# Mutating a minibinder against a SUKH superfamily protein

A phenylalanine in a loop near the start of the target chain marked one end of this binding site, where its ring lay against the starting binder. The target was a SUKH superfamily protein from Verrucomicrobiaceae, possibly a single domain of it, and the binder was a helical minibinder of 75 residues. All structures and effects on binding described here came from computer prediction, not from measurement.

Target sequence: MGLSADIAMQFCGRQITAAELDAFEGRHGVSLPKGYRKFMRAYNGGMVSPLAHFTFLDRDYCLHSLYSLNDNFPYELDRMCKSLNWEMAYSLGHLCFGRDPGGSEFFIATRGPDSGAIHFVDREEALGLGVVRIADSFRQLMEGLVPA

Starting binder: GYEDFTAEERDRQFELAGEAFVEAYRRLGPRLTRETYAELVNAQEAVFARFRENTDNPAEELREAYDKIIEEREQ

Folding the sequences together gives this model.
């Protein structure tokens, strides 16, 4: 997992197994991109510390919290995947995996030629309205985080 | 409330809430614990649940909630 040297994960979820990730994939009909799967095995979510952002086309995107599988704190991944507001995104193969401090969310494509691509969706926008593709992969996103 | 705001006004409230979170995060600094982080998260979720029902100024309400959480830690 390639975090910038100036960035750490805090308040990570409990360590999870490959079998737990396989079960998650089965429940939601997704295939986790390898970079994200590796991150989940290493950290299982948590808080990015210090606050950091990824810059794309002159806008900063703050990835603050990444969701944890099989952990109650504070954003559990299965719970976040069951939100009715994101049903269309999940039917199209996108997985919500994290958010900024204000609650806008980050999605990763899990199938097709765009598998691994990262999109940012403002809290008020459904997928397809106000959606911005900001990175080509989870690795690019995480390695591109810079302290604010 | 929520229904009375334009989309731009609602986006502004979410931006202000994020700024409030960042300010609280920075004020706590090394005092931030897993438990206090959960309190900040829960307060934000609660405020926006009420905003969708009837609150007119969620960012201000959130800032007040964060001030109280921080004051409890400044003992």
């Amino acid at each position: 997992m390639g975090l910038s040297a100036d960035i750490a994960m805090q308040f990570c979820g409990r360590q999870i197994t490959a079998a737990e990730l396989d079960a998650f994939e089965g429940r939601h009909g997704v295939s986790l991109p390898k970079g994200y799967r590796k991150f989940m095995r290493a950290y299982n979510g948590g808080m990015v510390s210090p606050l950091a952002h990824f810059t794309f086309l002159d806008r900063d995107y703050c990835l603050h919290s990444l969701y944890s599988l099989n952990d109650n704190f504070p954003y559990e991944l299965d719970r976040m995947c069951k939100s009715l507001n994101w049903e269309m995104a999940y039917s199209l193969g996108h997985l919500c995996f994290g958010r900024d401090p204000g609650g806008s969310e980050f999605f990763i494509a899990t199938r097709g030629p765009d598998s691994g691509a990262i999109h940012f969706v403002d809290r008020e926008e459904a997928l397809g309205l106000g959606v911005v593709r900001i990175a080509d992969s989870f690795r690019q996103l995480m390695e591109g985080l810079v302290p604010a | 409330g929520y229904e009375d705001f334009t989309a731009e006004e609602r986006d502004r409230q979410f931006e202000l809430a994020g700024e409030a979170f960042v300010e609280a995060y920075r004020r706590l600094g090394p005092r931030l614990t897993r438990e206090t982080y959960a309190e900040l998260v829960n307060a934000q979720e609660a405020v926006f649940a009420r905003f969708r029902e009837n609150t007119d100024n969620p960012a201000e309400e959130l800032r007040e909630a964060y001030d109280k959480i921080i004051e409890e830690r400044e003992q």

That phenylalanine was the target's F11. The site also took in the target's strand residues M47, H64 and S65, and its loops around F73, P101 and E124. Each variant was built on the best design so far, the incumbent, and compared with it.

## Variant 1: R to F at position 34

Changing R to F at position 34 was predicted to be very harmful. In the binder's second helix, R34 had hydrogen-bonded to the backbone of the target's F11 and C12, rested against its F11 and F73, and formed a salt bridge with its D71. The variant could not be placed reliably on the target, probably because a phenyl ring offers neither charge nor hydrogen bond donors. The starting design stayed.

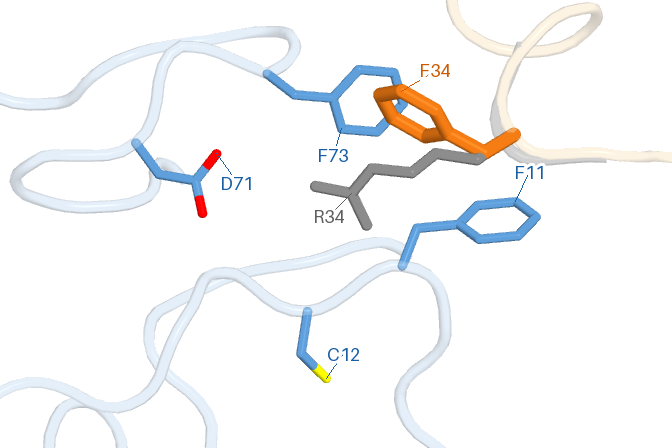
R to F at position 34, laid onto the earlier pose near the target's F11, C12, D71 and F73, with the old side chain gray, the new one orange and target residues blue. The close-ups each come from a single predicted structure, whose polar contacts are dashed; only those that persist from model to model count as bonds in the text.

## Variant 2: F to E at position 14, F to L at position 21, R to F at position 34

These mutations together were also predicted to be strongly harmful, and were dropped. On the binder's first helix, F14 had lain against the target's R123 and E124, and F21 against its H64 and P101. No dependable pose emerged. Since the mutation at position 34 had been so damaging alone, little could be learned about the other two.

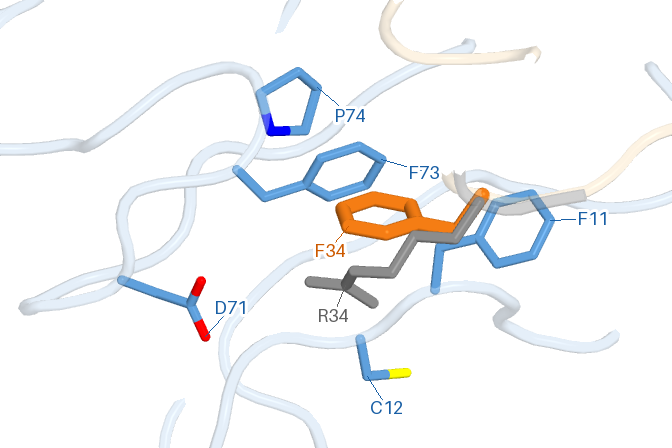
R to F at position 34, laid onto the earlier pose beside the target's F11, C12, D71, F73 and P74.

## Variant 3: F to Y at position 14, G to W at position 18, R to E at position 52

The prediction for this trio was severely harmful, again without a trustworthy pose, and the incumbent stood. The binder's G18 had just grazed the target's P101 and G102, so a tryptophan may have had no room. The binder's R52 had been at the edge of the target's R123 and E124, where a glutamate might be repelled by E124. Neither explanation was tested alone.

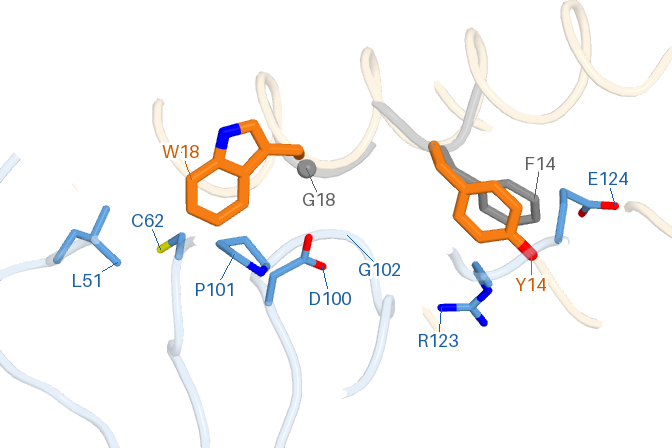
G to W at position 18 and F to Y at position 14, laid onto the earlier pose near the target's P101, G102, R123 and E124.

## Variant 4: F to Y at position 14, E to R at position 15, Y to W at position 37

This combination was predicted to be helpful and became the incumbent. In the second helix, the binder's Y37 had sat among the target's F11, M47, H64, F73 and P74, with a hydrogen bond to S65. W37 reached the target's G46, packed against S65 and hydrogen-bonded to H64 instead, leaving F73 in this model. The binder's Y14 kept the old ring's partners, and its R15 made no consistent contact. Better filling by the larger indole was a plausible cause, though the credit belonged to the set.

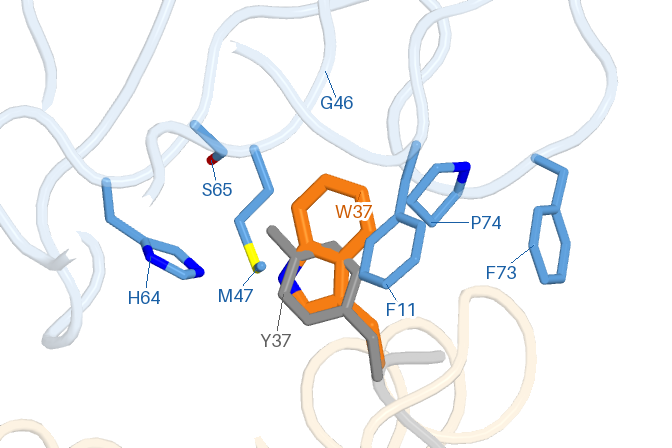
Y to W at position 37 among the target's F11, G46, M47, H64, S65, F73 and P74.

## Variant 5: N to L at position 42

On its own, N to L at position 42 was predicted to be helpful, and it was carried forward. The asparagine, in the binder's second helix, had made no lasting contact, whereas the leucine rested on the target's P74. Covering the nonpolar proline ring likely extended the hydrophobic interface. The binder's E45 also moved its salt bridge from the target's R99 to R79.

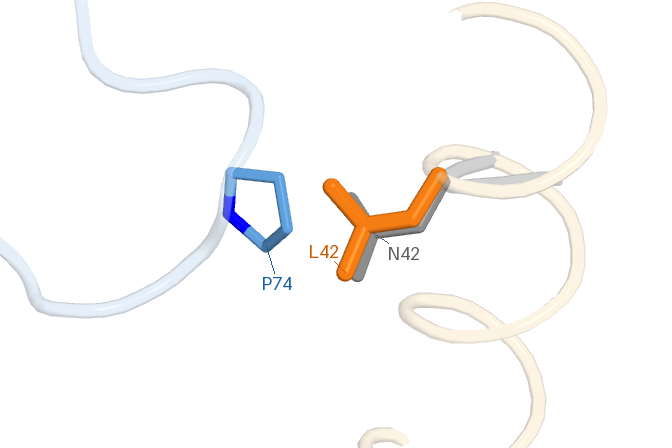
N to L at position 42 beside the target's P74.

## Variant 6: D to A at position 11, V to F at position 41

The pair was predicted to be harmless but no improvement, so it was not adopted. The binder's D11 had been near the like-charged D122 of the target, and the alanine touched the target's E124 instead. At position 41, phenylalanine kept the target's Y75, gave up F73 and reached P74, M80 and R99. The binder's E45 lost its bridge to the target's R79, so gains and losses may have cancelled.

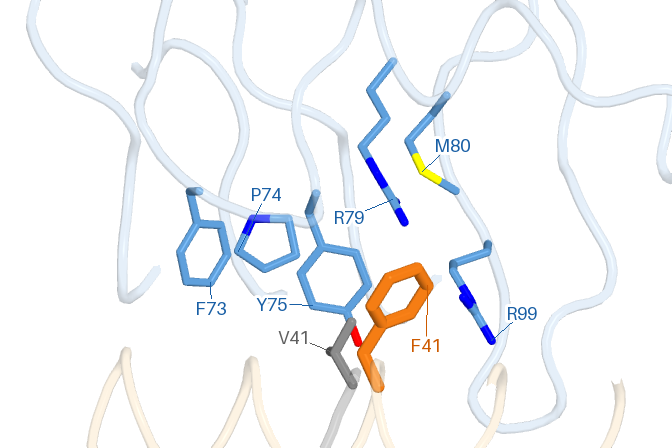
V to F at position 41 near the target's F73, P74, Y75, R79, M80 and R99.

## Variant 7: A to P at position 7, D to A at position 11

These two mutations, early in the first helix, were predicted to be helpful and gave a new incumbent. The binder's A7 had had no regular partner, and P7 only brushed the target's A126. The binder's A11 lay against the target's E124 and A126, while its E8 gained A126, its R15 gained E124 and its Y14 lost E124. Removing a negative charge may have let the helix settle against this acidic loop, and proline often suits the first turn of a helix. Their contributions were not separated.

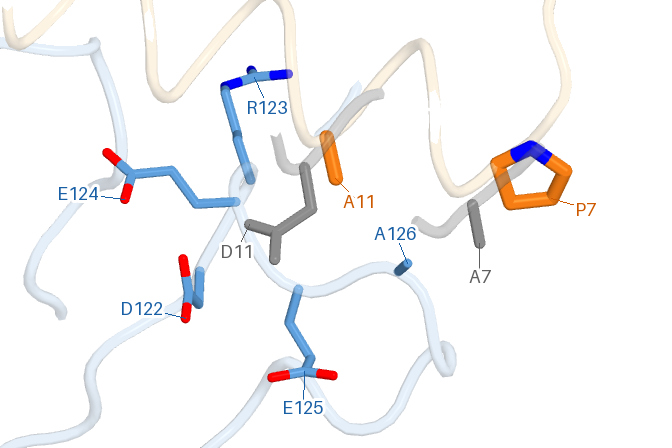
D to A at position 11 and A to P at position 7 beside the target's loop from D122 to A126.

## Variant 8: R to Q at position 15, F to N at position 21, E to D at position 45

Taken together, these were predicted to be harmful and were discarded. The binder's Q15 lost the arginine's contact with the target's E124. Its N21 still touched the target's P101 but no longer H64, and its shorter D45 paired with the target's R99 in place of R79. The hydrogen bond from the binder's W37 to the target's H64 also disappeared. Any of these changes could have mattered.

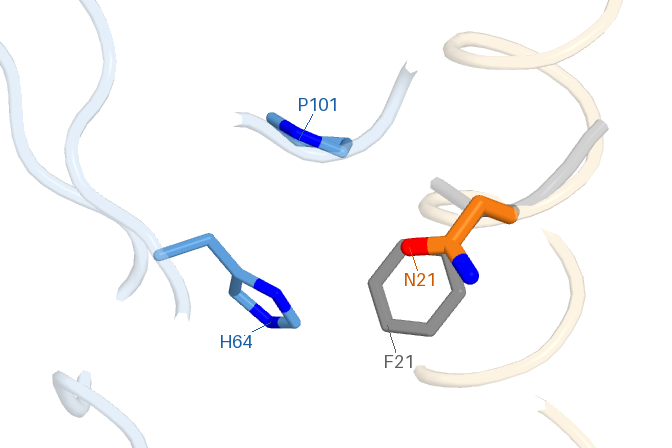
F to N at position 21 near the target's H64 and P101.

## Variant 9: R to Q at position 34

Glutamine here was predicted to be harmful, and arginine stayed. In the incumbent, R34 hydrogen-bonded to the target's N72 and F11 backbone, bridged to D71, and lay against F11 and F73. Q34 retained only the packing on F11, and the binder's W37 and V41 both lost the target's F73. Polarity alone was apparently insufficient without arginine's reach and charge.

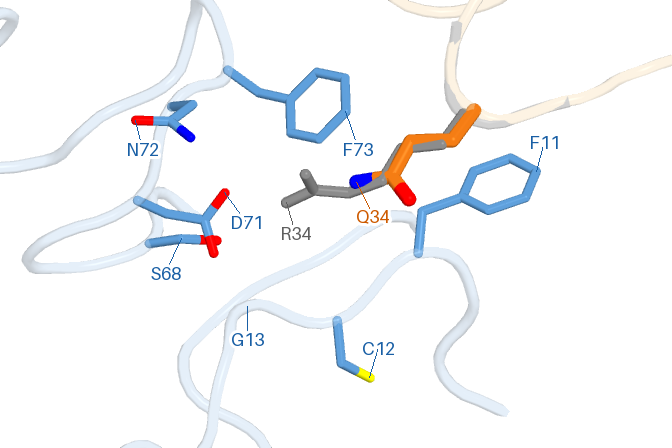
R to Q at position 34 near the target's F11, D71, N72 and F73.

## Variant 10: G to A at position 18, T to E at position 33

A harmful effect was predicted for this pair, which was set aside. The binder's A18 only skimmed the target's P101, G102 and E124, and its loop residue E33 grazed the target's F11 much as threonine had. Elsewhere, the binder's W37 lost its packing on the target's H64, which Y25 picked up, and V41 lost the target's P74. The pose may have shifted, but the contacts gave no clear cause.

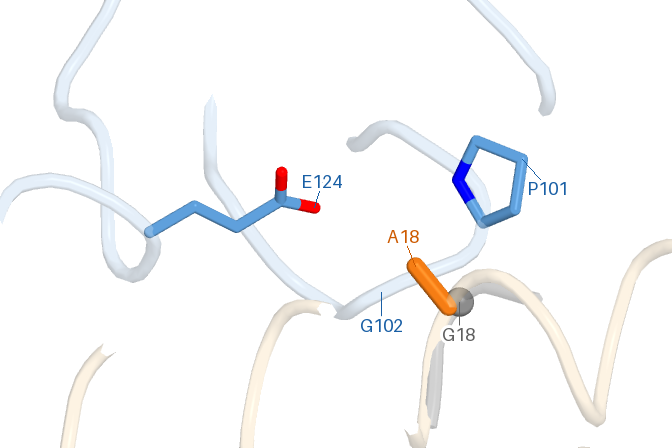
G to A at position 18 near the target's P101, G102 and E124.

## Variant 11: D to N at position 4

Changing D to N at position 4 was predicted to be harmless, with no gain, and the incumbent remained. Neither side chain in this binder loop made a steady contact, so its charge probably meant little to the target.

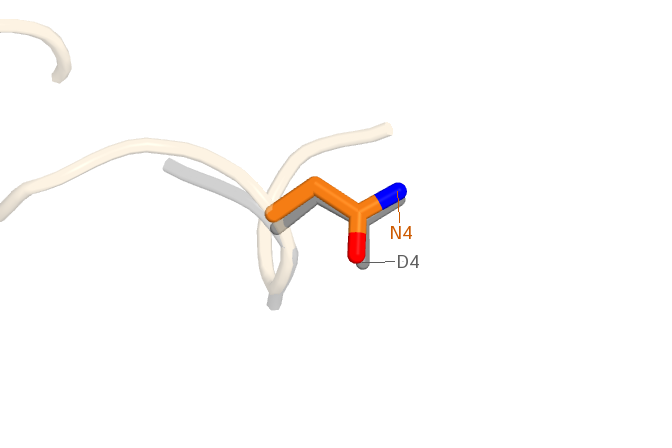
D to N at position 4, with no target residue close enough to be drawn.

## Variant 12: Y to D at position 14, R to Q at position 15, V to Y at position 41

This set was predicted to be harmful and was not kept. The binder's D14 lay against the target's R123 and the like-charged E124, while its Q15 lost E124. Y41 kept the target's Y75 but left F73 and P74 for H64, S65, R99 and P101, hydrogen-bonding to the backbone of D100. The bridge from the binder's E45 to the target's R79 was lost. The tyrosine's wider reach seemingly did not offset the other changes.

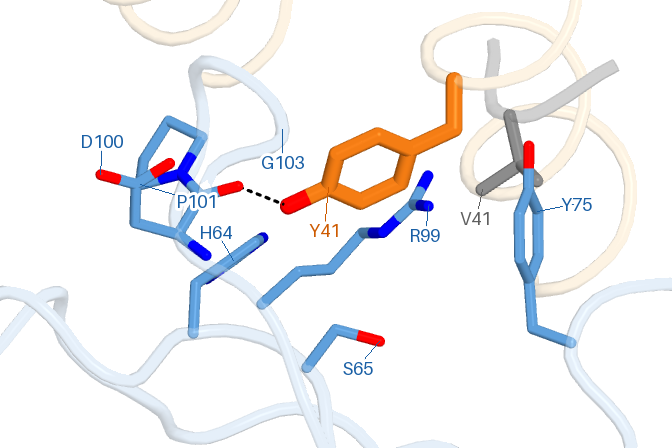
V to Y at position 41 among the target's H64, S65, Y75, R99, D100 and P101.

## Variant 13: A to Y at position 11, R to K at position 52

Here the prediction was harmless, about level with the incumbent, which stayed. The binder's Y11 kept the target's A126 and traded E124 for D122 and L127. Its R10 and Y14 took over contact with the target's E124 from R15. The binder's K52 lost only a faint touch on the target's N85. This edge of the site seemed to accept either a small or a large uncharged residue at position 11.

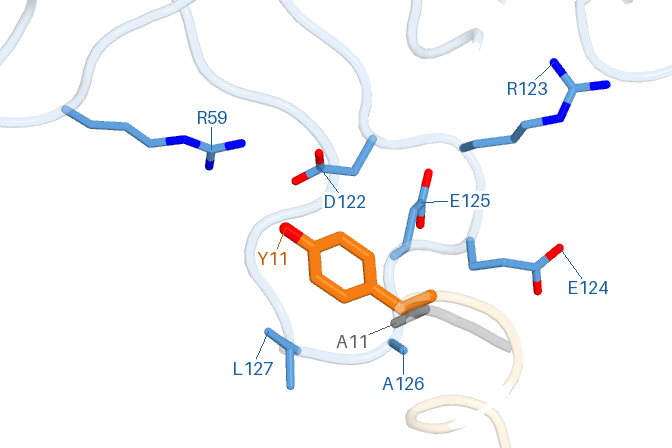
A to Y at position 11 beside the target's D122, E124, A126 and L127.

## Variant 14: R to H at position 15, T to Y at position 33, V to E at position 41

These mutations were predicted to be highly harmful and were rejected, with no reliable pose to inspect. The binder's V41 had nestled against the target's F73, P74 and Y75, where burying a carboxylate would probably be costly. Disturbing the binder's R15 by the target's E124, or adding bulk at position 33 by the target's F11, could also have contributed.

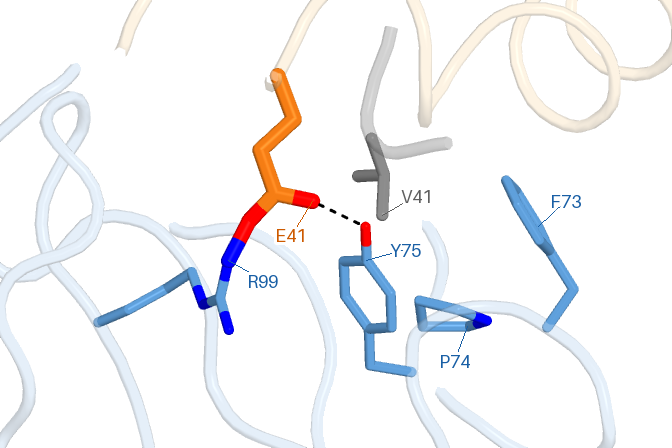
V to E at position 41 near the target's F73, P74, Y75 and R99.

## Variant 15: R to K at position 34, L to V at position 42, E to M at position 45

The three together were predicted to be harmful, leaving the incumbent in place. The binder's K34 preserved the bridge to the target's D71 and the packing on F11 and F73, but hydrogen-bonded to the C12 backbone instead of the F11 backbone and N72. The binder's V42 still touched the target's P74, while its M45 exchanged the bridge to R79 for packing on Y75. Lost polar contacts may explain the decline, but lysine could not be singled out.

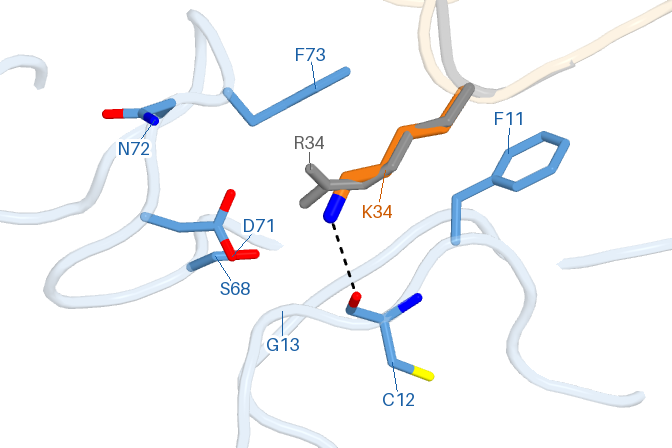
R to K at position 34 near the target's F11, C12, D71, N72 and F73.

## Variant 16: W to M at position 37

Methionine at this position was predicted to be very harmful and was dropped. It kept the target's F11, M47 and F73 but lost G46, H64, S65 and Y75, including the hydrogen bond to H64. The binder's A38 and L42 also came off the target's P74, and its V41 off F73. A slim, flexible chain apparently could not replace a broad ring that helped seat the whole helix.

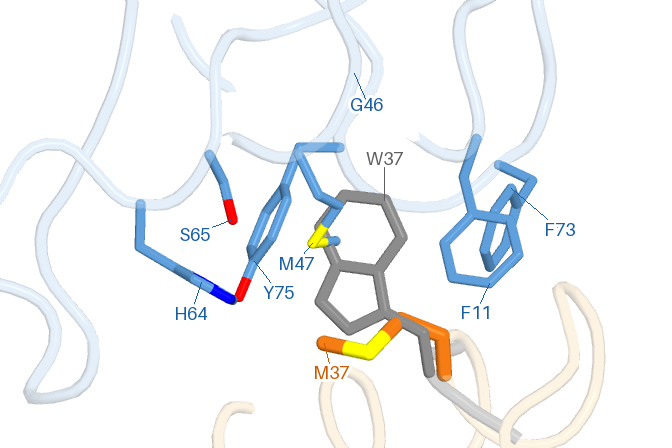
W to M at position 37 among the target's F11, G46, M47, H64, S65, F73 and Y75.

## Variant 17: W to F at position 37

This mutation was predicted to be harmful too, though less so than methionine, and tryptophan stayed. The binder's F37 lay against the target's F11, M47, H64 and F73, but missed G46, S65 and Y75 and could not donate a hydrogen bond. The comparison suggested that a ring supplied part of what the site needed, and indole's size and NH group the rest.

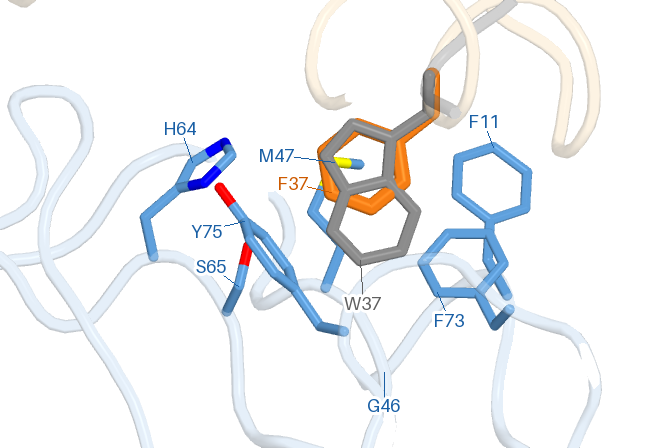
W to F at position 37 among the target's F11, G46, M47, H64, S65, F73 and Y75.

## Variant 18: F to H at position 21

Histidine was predicted to be harmless here, without displacing the incumbent. The binder's H21 still rested on the target's P101 and hydrogen-bonded to H64, where phenylalanine had simply packed. The binder's W37 lost its hold on the target's H64, so one interaction may merely have replaced another.

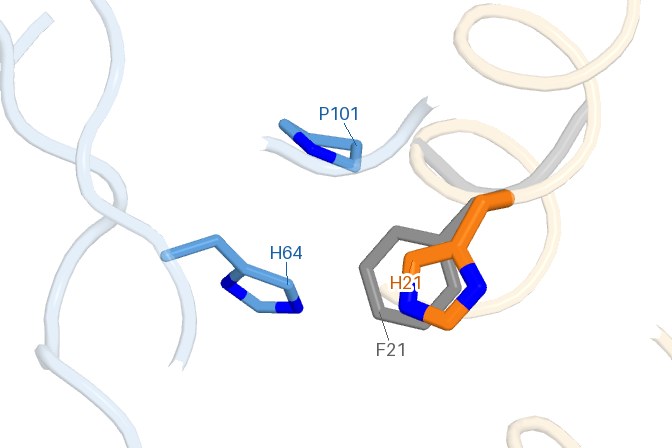
F to H at position 21 beside the target's H64 and P101.

## The final design

The best design was variant 7, predicted to bind far better than the start, with a confidently modelled interface. It carried A to P at position 7, D to A at position 11, F to Y at position 14, E to R at position 15, Y to W at position 37 and N to L at position 42.

Final binder: GYEDFTPEERARQYRLAGEAFVEAYRRLGPRLTRETWAELVLAQEAVFARFRENTDNPAEELREAYDKIIEEREQ

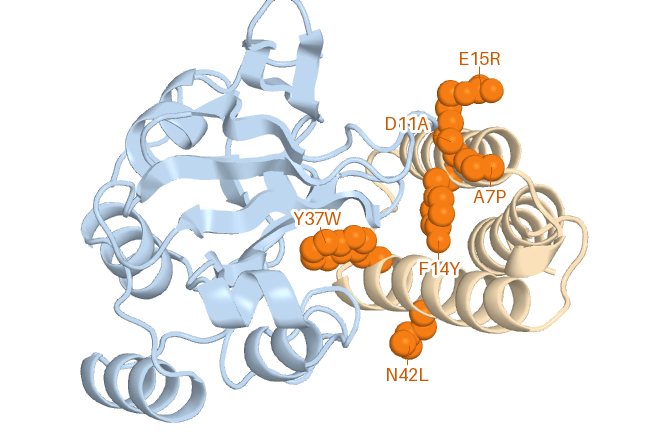
The whole final complex, with the target pale blue, the binder pale orange and the side chains that differ from the start as orange spheres.

## What the target wanted from a binder

The predictions most clearly favored two residues on the binder's second helix. Position 34 called for arginine, combining a salt bridge to the target's D71 with hydrogen bonds and packing around F11. Position 37 called for tryptophan, spanning the target's F11, M47, H64 and F73. Beside them, leucine at position 42 was favored over asparagine against the target's P74, and the best design kept nonpolar valine at 41 and a glutamate at 45 paired with the target's R79.

On the first helix, the predictions accepted phenylalanine or histidine at position 21, against the target's H64 and P101. Less firmly, since these mutations came in groups, they favored an uncharged residue at 11, with proline at 7, an aromatic ring at 14 and arginine at 15 along the target's acidic E124 loop.

The clearest things to avoid, by prediction, were phenylalanine or glutamine at position 34 and methionine or phenylalanine at 37. A negative charge at 14 or 41, or anything larger than glycine at 18, appeared only in combinations predicted to be harmful, and so remained suspect rather than individually to blame.